Biochemist: The target is a cupin type-1 domain-containing protein from Bacteria, with this sequence: MNSLPGVDRTIKVVDIGPENFAIGVIHRGASAAAGGGGAAARGAGAGGGAGRGAGAGTAAAPAAPCGEQSTAPPSGSTPGMIAHDQQTEGYLIISGGGTLVTGGKIVNGRKSAPEAEVTRVLNGPSCSGPAVGADVVKRVVKTGDIIIIPAGVPHGWTDIGDHVDYLSFRPSARVLEAGYTNPALKK
The starting binder is a 68-residue minibinder: DDFDESDFLDESVEFTVSDEDYELHIRKLSKTRLKIDLYSLKPKKEKLHTIVITFIAKNVFTIRKIPQ

Computed backbone of the complex, before any changes:
């Protein structure tokens, strides 16, 4: 399916005048360990591998706090969520399915590293962490479904039985590297 | 100030990209609309979806799937 490198991959970022426009292909495997298993740290969340921030936040300078701060984190939160500050996403589900989680607010979040490749070419400035709130919506999605996630809205995945693959369409307020082309693509 | 769609898209938005399994064609329909064709390449090239993206304002757009 995704023969290009990486889990969440930007194909190209185009400058379209007042905005960037990025197209990506995302593959997510089964979410058997979504709550905290070994692979969950890198595979959770919709925005890509660095969307979780575990690897980047652990290896790099301490990430700045973002989202609401709470000393009593609420039960029933959805882990591995991400919100992009200035980037709306459109999805077209092309294979598989799972449960897409949107809405709420991130509590005790961590800011994306500005120098990370995923920040520069996929997500832009973002906040990652658990999300809570009565406005969290869970939707089972399937092939052919179209979803739009506005900038600032937390989102992530749960209950992926086998896989989900989707195209991601991302206009943004010029927060990505225009002209980027994934190096795995042919000349 | 006011968003002006008249200069939103130019020819630089058009491209074709493929890997082993899929091929995407991105074409401009107008200054504010893109057509995206997705093909599956295996076992035989077949169009799976056609969508139109309409840019309405900064960070605001619609996606519409076109019946084949």
């Amino acid at each position: 399916m995704n023969s290009l490198p990486g889990v969440d991959r930007t194909i190209k970022v185009v400058d379209i005048g007042p905005e960037n426009f990025a197209i990506g292909v995302i593959h997510r495997g089964a979410s058997a360990a979504a709550g905290g298993g070994g692979a969950a740290a890198r595979g959770a969340g919709a925005g890509g591998g660095a969307g979780r921030g575990a690897g980047a936040g652990t290896a790099a300078a301490p990430a700045a706090p973002c989202g609401e701060q709470s000393t009593a984190p609420p039960s029933g939160s959805t882990p591995g969520m991400i919100a992009h500050d200035q980037q709306t996403e459109g999805y077209l589900i092309i294979s598989g399915g799972g449960t897409l989680v949107t809405g709420g607010k991130i509590v005790n979040g961590r800011k994306s590293a500005p120098e990370a490749e995923v920040t520069r070419v996929l997500n832009g400035p973002s906040c990652s962490g658990p999300a809570v709130g009565a406005d969290v919506v869970k939707r089972v999605v399937k092939t052919g479904d179209i979803i739009i996630i506005p900038a600032g809205v937390p989102h992530g995945w749960t209950d992926i039985g086998d896989h989900v693959d989707y195209l991601s369409f991302r206009p943004s307020a010029r927060v990505l590297e225009a002209g980027y082309t994934n190096p795995a693509l042919k000349k | 100030d006011d968003f002006d769609e008249s200069d939103f898209l130019d020819e630089s938005v058009e491209f074709t990209v493929s890997d082993e399994d899929y091929e995407l064609h991105i074409r401009k329909l107008s200054k504010t609309r893109l057509k995206i064709d997705l093909y599956s390449l295996k076992p035989k090239k077949e169009k799976l979806h056609t969508i139109v993206i309409t840019f309405i304002a900064k960070n605001v757009f619609t996606i519409r799937k076109i019946p084949q």
What does the site look like?

Structural biologist: Mostly target β-strands with a greasy face: Ile11, Ile23, Ile94, Leu167 and Phe169, with Phe21, Ile146 and Ile148 nearby. Polar groups sit around them, including Lys12, Glu19 and Thr88. The binder lays its own strands across this, led by Phe15, Ile36, Ile51, Phe55 and Phe61. Structures and outcomes alike are computer estimates from predicted interface scores; nobody has measured binding here.

Biochemist: Take p.Phe61Val. Phe61, on the binder's last strand, rests against the target's Thr88, Gly90 and Pro171. How does predicted binding shift, if at all?

Structural biologist: It shifts downward, so the starting design remains the baseline. The model can't place this mutant reliably, leaving no new contacts to read. Valine is smaller and has no ring, so it probably covers less of that surface.

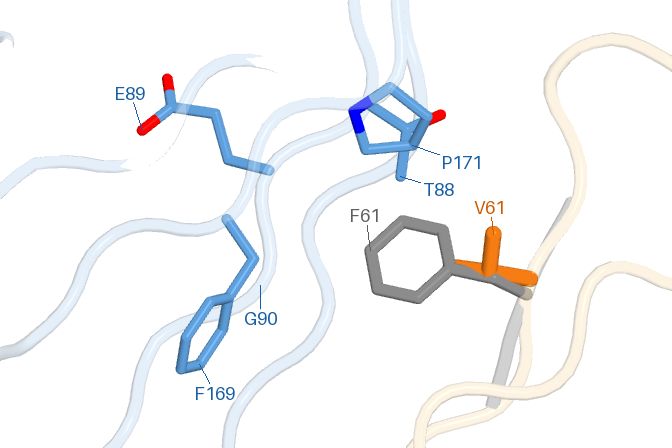
Close-up of p.Phe61Val, with the old side chain gray, the new one orange, and the target's Thr88, Glu89, Gly90, Phe169 and Pro171 blue. The close-ups each come from a single predicted structure, whose polar contacts are dashed; the description keeps to bonds found in a majority of the models.

Biochemist: Next, a double mutant, p.Phe15Tyr with p.Tyr22Trp. Phe15 touches the target's Lys12 and Ile23, and Tyr22, on the second strand, touches Met1. Is it predicted to bind less well than the baseline?

Structural biologist: Yes, less well, and the baseline stays. Again the pose is unreliable. One possibility is that tyrosine's hydroxyl is unwelcome beside Ile23, but this pair can't show which substitution does the harm.

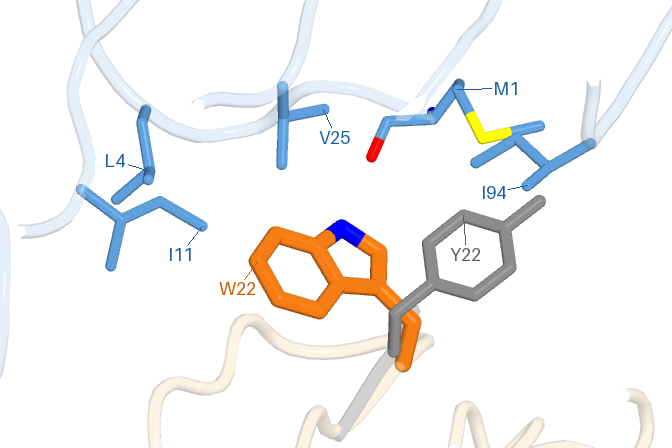
Close-up of p.Tyr22Trp, laid onto the earlier design's pose, with the target's Met1, Leu4, Ile11, Val25 and Ile94.

Biochemist: I'd welcome your opinion on p.Ile63Val. Ile63, on the last strand, lies against the target's Gly90, Ile146 and Ile148. Does the substitution push predicted affinity up or down?

Structural biologist: Up, and this mutant becomes the baseline. Val63 touches Ile146 and Phe169, while the binder's Asn59 gains a hydrogen bond to Thr88. Valine keeps the position nonpolar, which suits those neighbours, but the contacts don't clearly say why it should beat isoleucine.

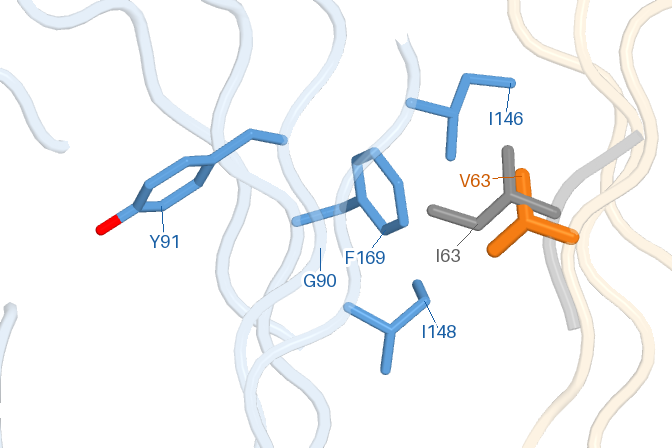
Close-up of p.Ile63Val with the target's Gly90, Tyr91, Ile146, Ile148 and Phe169.

Biochemist: Here's a claim: the p.Phe55Tyr mutant and the baseline are predicted to bind about equally. Phe55, on the fourth strand, sits on the target's Ile16 and Phe21. True or false?

Structural biologist: False; the mutant is predicted to bind worse, and the baseline is unchanged. Tyr55 keeps Ile16, loses Phe21, and picks up Glu19 and Pro171. The added hydroxyl is probably a poor match for a spot that was purely greasy.

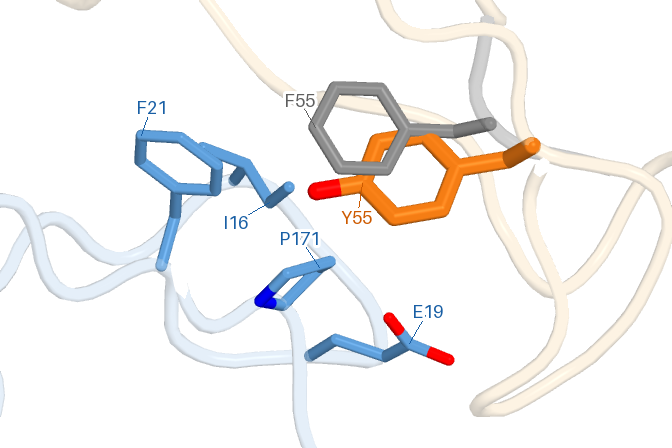
Close-up of p.Phe55Tyr with the target's Ile16, Glu19, Phe21 and Pro171.

Biochemist: Now p.Val63Tyr together with p.Lys65His. Val63 touches the target's Ile146 and Phe169. Lys65's side chain hydrogen-bonds to the backbone of Gly144 and also lies along Ile146. How does predicted binding shift?

Structural biologist: Downward, so the baseline holds. Tyr63 touches Ile146 and Ile148, and His65 reaches Leu92, Gly144 and Ile146, but the hydrogen bond to Gly144 is gone, as is Asn59's to Thr88. Losing those polar contacts may cost more than the new packing returns, though the two substitutions can't be separated.

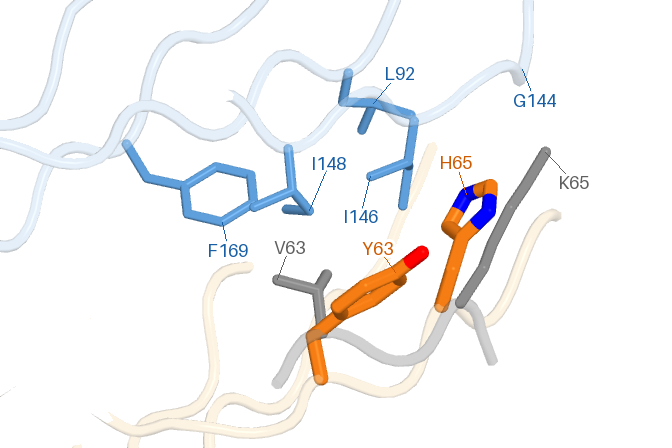
Close-up of p.Val63Tyr and p.Lys65His with the target's Leu92, Gly144, Ile146, Ile148 and Phe169.

Biochemist: Then p.Leu9Met with p.Lys65Val. Leu9, on the first strand, touches the target's Ile16; Lys65 has the Gly144 and Ile146 contacts you just described. Is this mutant predicted to bind less well than the baseline?

Structural biologist: No, it is predicted to bind better, and it becomes the baseline. The binder shifts on the target. Met9 has no lasting contact, Val65 meets Leu92 and Ile146, and Asp19 now hydrogen-bonds to His27, with Tyr22 alongside that histidine. Nonpolar Val65 plausibly suits its neighbours, but the credit can't be divided between the pair.

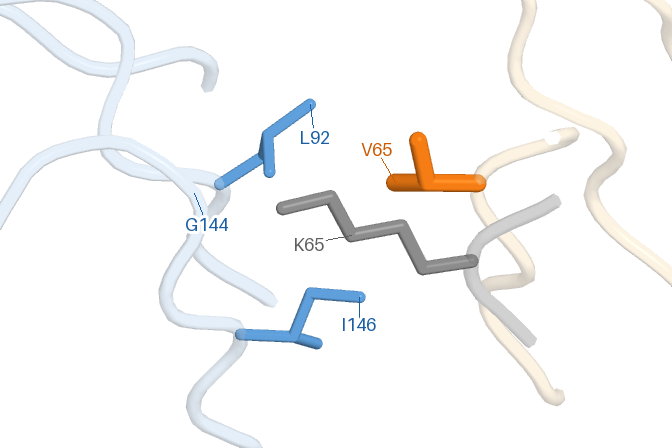
Close-up of p.Lys65Val with the target's Leu92, Gly144 and Ile146.

Biochemist: What about p.Ile36Tyr? Ile36, on the third strand, sits against the target's Phe169. Does predicted affinity go up or down?

Structural biologist: Down, by a large margin; the baseline stays. Tyr36 actually touches more, namely Phe21, Ile23 and Phe169, but the pose moves and Asp19 loses its hydrogen bond to His27. A bulkier side chain with a hydroxyl probably disturbs this greasy patch.

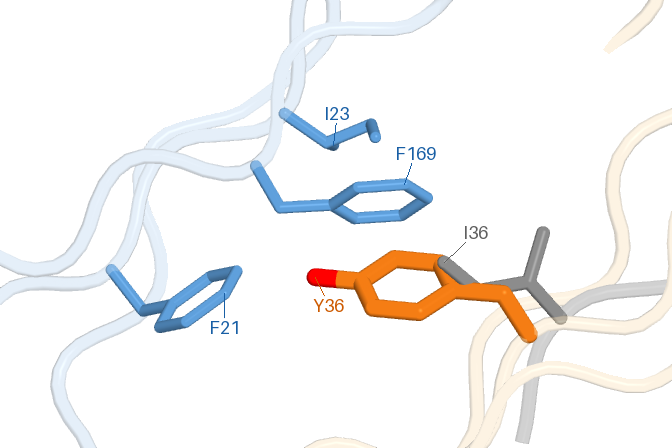
Close-up of p.Ile36Tyr with the target's Phe21, Ile23 and Phe169.

Biochemist: Consider p.Phe15Tyr on its own. In the present baseline, Phe15 touches the target's Lys12. Claim: mutant and baseline are predicted to bind about equally. True or false?

Structural biologist: False; the mutant is predicted to bind far worse, and the baseline stands. No reliable pose comes back. The only chemical change is a hydroxyl on the ring, so added polarity is the likely problem.

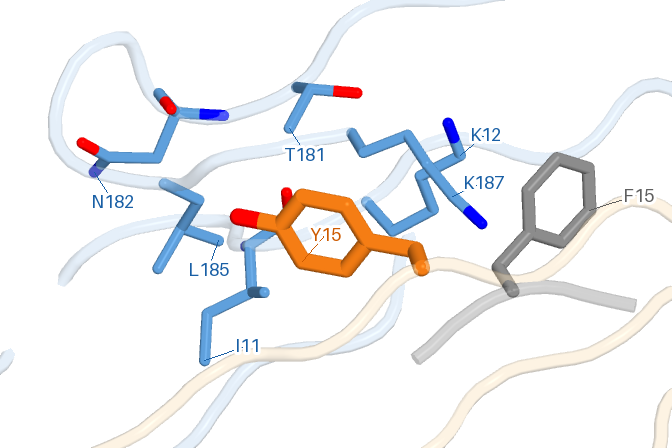
Close-up of p.Phe15Tyr, laid onto the earlier design's pose, with the target's Ile11, Lys12, Thr181, Asn182, Leu185 and Lys187.

Biochemist: Next, p.Asp10Phe with p.Leu48Met. Asp10, on the first strand, has no lasting target contact, and Leu48, on the fourth, only grazes the target's Ile94. How does predicted binding shift?

Structural biologist: Sharply downward, so the baseline is kept. The pose is unreliable, and the old contacts were too slight to explain such a drop. Swapping a charged residue for a large greasy one may upset the binder itself, but that is a guess, and the two changes came together.

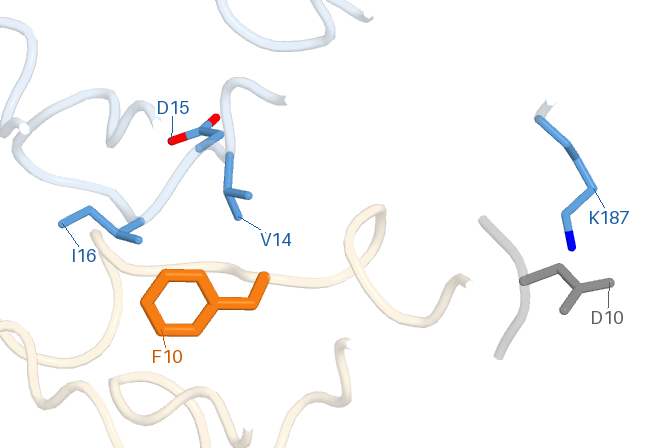
Close-up of p.Asp10Phe, laid onto the earlier design's pose, with the target's Val14, Asp15, Ile16 and Lys187.

Biochemist: And p.Leu34Met? Leu34, on the third strand, rests on the target's Phe21. Is the mutant predicted to bind less well than the baseline?

Structural biologist: Yes, far less well; the baseline remains. Met34 still touches Phe21, but elsewhere Asp21 leaves His27, and Lys28's side chain loses its hydrogen bond to the backbone of Asp15. Methionine is more flexible than leucine, which may matter, yet the contacts don't fully account for so large a fall.

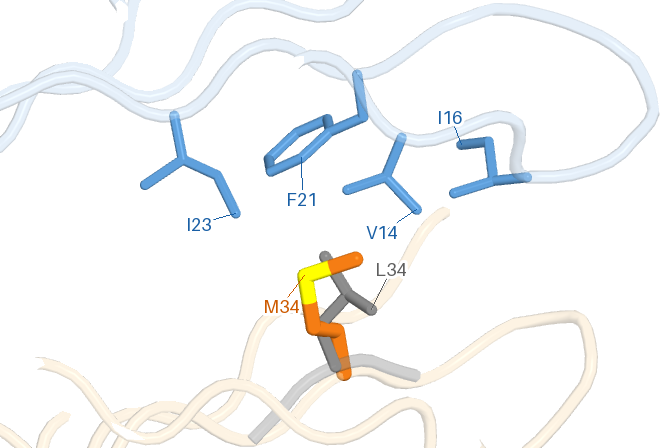
Close-up of p.Leu34Met with the target's Val14, Ile16, Phe21 and Ile23.

Biochemist: I'd like your view on p.Phe15Asp with p.Leu38Met. Phe15 touches the target's Lys12, and Leu38, on the third strand, touches Ile94. Is predicted affinity pushed up or down?

Structural biologist: Down, and heavily. The baseline is unchanged, and the mutant has no trustworthy pose. Aspartate could in principle attract Lys12, but a small charged group probably can't replace a large aromatic one here. The share owed to Met38 is unknown.

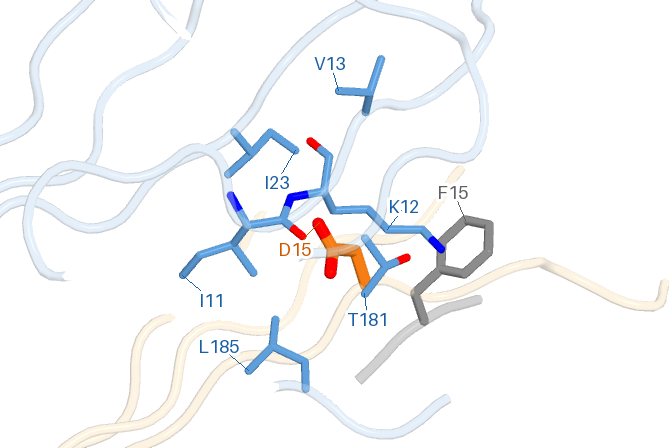
Close-up of p.Phe15Asp, laid onto the earlier design's pose, with the target's Ile11, Lys12, Val13, Ile23, Thr181 and Leu185.

Biochemist: Now p.Tyr22Ala with p.Leu34Val. Tyr22 touches the target's His27, Ile94 and Asp165, with a hydrogen bond to Asp165; Leu34 is on Phe21. Claim: the mutant is predicted to match the baseline. True or false?

Structural biologist: False; it is predicted to bind far worse, and the baseline stays. The model settles on no dependable pose. Alanine has neither ring nor hydroxyl, so it can't make Tyr22's contacts, though Val34 may contribute to the loss.

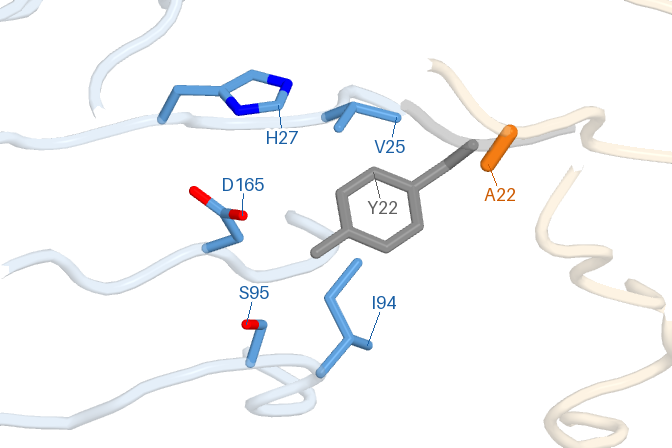
Close-up of p.Tyr22Ala, laid onto the earlier design's pose, with the target's Val25, His27, Ile94, Ser95 and Asp165.

Biochemist: How does predicted binding shift with p.His49Asn plus p.Ala57Gly? His49, on the fourth strand, covers the target's Leu92, and Ala57, further along it, just brushes Glu19.

Structural biologist: Strongly downward; the baseline holds. Asn49 merely skims Leu92, Gly57 still brushes Glu19, and the pose moves, costing Phe61 its contact with Phe21. Asparagine is smaller and has no ring, so it likely covers Leu92 less well, but the pair leaves the cause open.

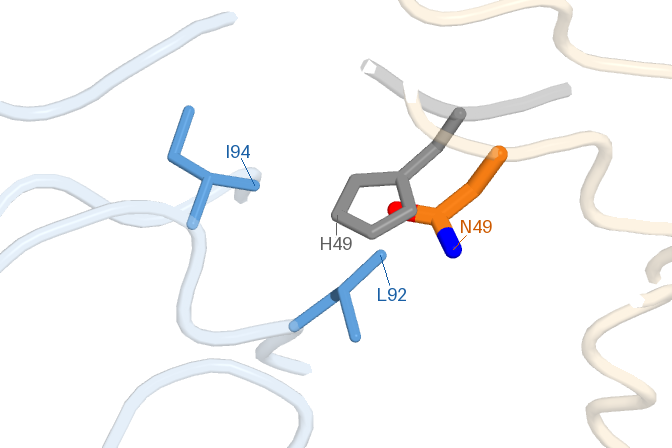
Close-up of p.His49Asn with the target's Leu92 and Ile94.

Biochemist: Then p.Asp19Glu. Asp19, in a loop, hydrogen-bonds to the target's His27. Is the mutant predicted to bind less well than the baseline?

Structural biologist: Yes, much less well, so the baseline stays. Glu19 loses His27 and makes only passing contact with Met1, Ser3 and Arg9, while Asp21 and Tyr22 also leave His27. The charge is the same but the side chain is one carbon longer, which probably spoils the fit.

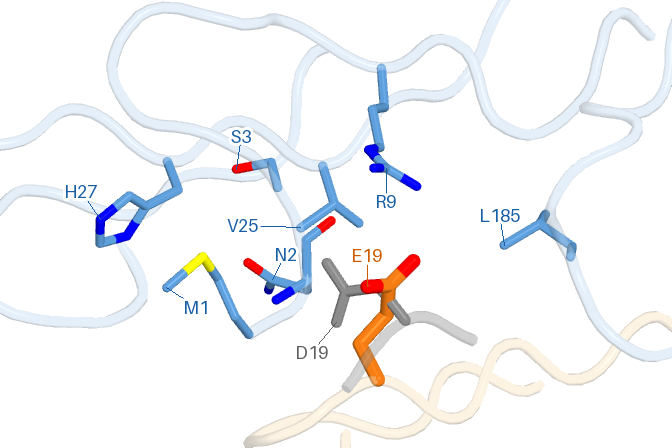
Close-up of p.Asp19Glu with the target's Met1, Asn2, Ser3, Arg9, Val25, His27 and Leu185.

Biochemist: What of p.Val63Ile, which restores the starting residue? Val63 touches the target's Ile146 and Phe169. Is predicted affinity pushed up or down?

Structural biologist: Up, and this mutant becomes the baseline. Ile63 keeps both contacts and adds Gly90. Its extra carbon probably covers a little more nonpolar surface. Since the reverse change also helped earlier, the preference seems to depend on the rest of the binder, which now has Met9 and Val65.

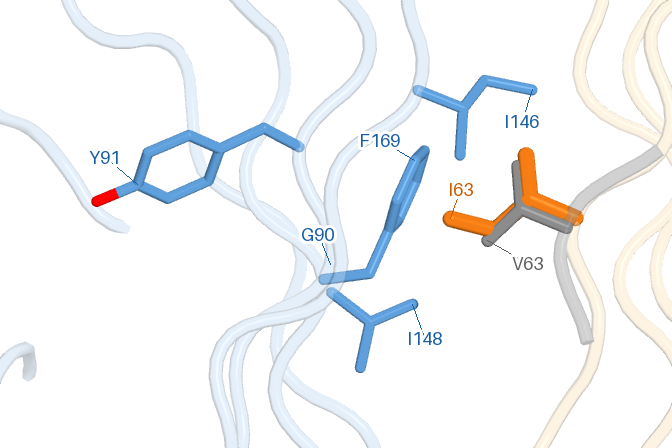
Close-up of p.Val63Ile with the target's Gly90, Tyr91, Ile146, Ile148 and Phe169.

Biochemist: Claim: p.Glu14Lys leaves predicted binding about equal to the baseline's. Glu14, on the first strand, has no lasting target contact. True or false?

Structural biologist: True, about equal, so the baseline isn't replaced. Lys14 only skims Leu185. The pose shifts: Glu11 forms a salt bridge with Lys12 and Met9 reaches Val14, but Phe3 and Phe8 lose Pro18. Gains and losses may roughly cancel.

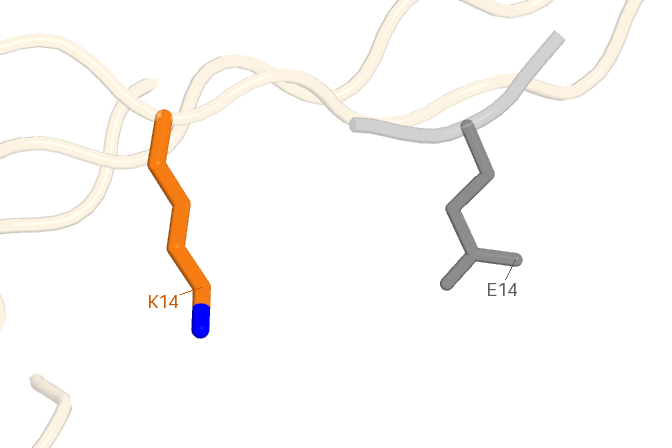
Close-up of p.Glu14Lys, with the old binder laid onto the new pose and no target residue close enough to be drawn.

Biochemist: Now p.Glu14Lys combined with p.Val65Lys. Glu14 is still without a lasting contact, and Val65 touches the target's Leu92. How does predicted binding shift?

Structural biologist: It shifts upward, and this mutant becomes the baseline. Lys65's side chain hydrogen-bonds to the backbone of Gly144 and lies along Ile146, while Glu11 again pairs with Lys12. As p.Glu14Lys alone changes little, the gain seems to need Lys65, probably through that hydrogen bond.

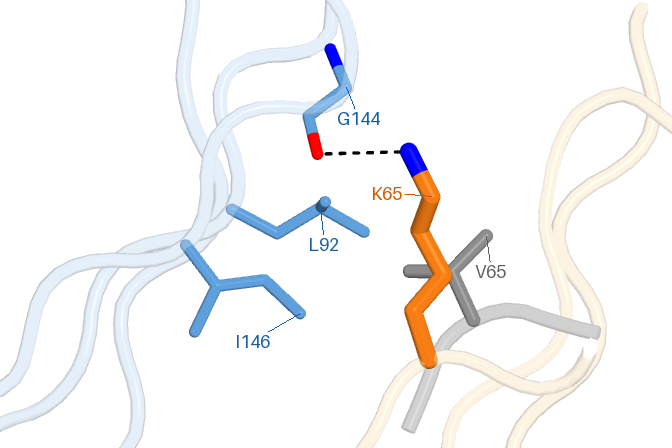
Close-up of p.Val65Lys with the target's Leu92, Gly144 and Ile146.

Biochemist: So where does the design end up?

Structural biologist: With that double mutant, the best of all and predicted to bind far better than the start. Positions 63 and 65 are back to their original residues, so only p.Leu9Met and p.Glu14Lys separate it from the starting binder: DDFDESDFMDESVKFTVSDEDYELHIRKLSKTRLKIDLYSLKPKKEKLHTIVITFIAKNVFTIRKIPQ

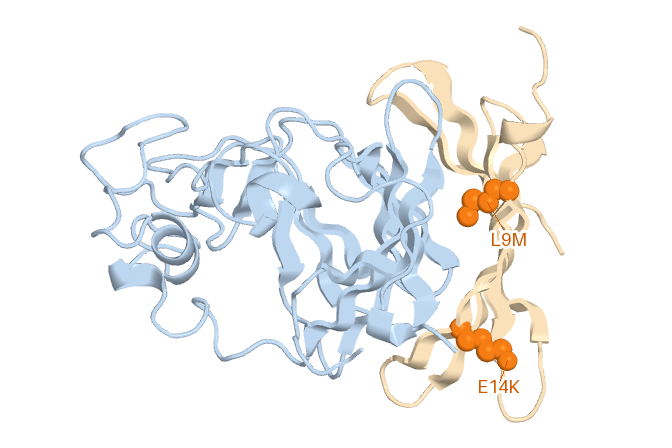
The whole final complex, with the target pale blue, the binder pale orange, and the side chains that differ from the start as orange spheres.

Biochemist: What does this target want from a binder?

Structural biologist: The predictions favor a greasy, well-shaped centre with a few exact polar contacts around it. Phenylalanine is favored at 15, where it meets Ile11, Val25, Ile94, Leu167 and Leu185 in the final model; tyrosine alone there is costly. Phenylalanine also does best at 55 and 61, leucine at 34 and isoleucine at 36. Position 63 wants a branched aliphatic, valine or isoleucine depending on context; tyrosine fared poorly, though only alongside His65.

Among the polar positions, Asp19 isn't interchangeable with glutamate. Lysine at 65 can hold Gly144's backbone, though valine also appeared in an improved design. Tyr22 and His49 look worth keeping, but their substitutions were only tried in pairs. Met9 and Lys14 belong to the best design, yet neither has a proven benefit of its own. The things to avoid are hydroxyls added to the greasy centre, shrunken aromatics, and the assumption that more contacts mean better predicted binding: Tyr36 gained contacts and still did far worse.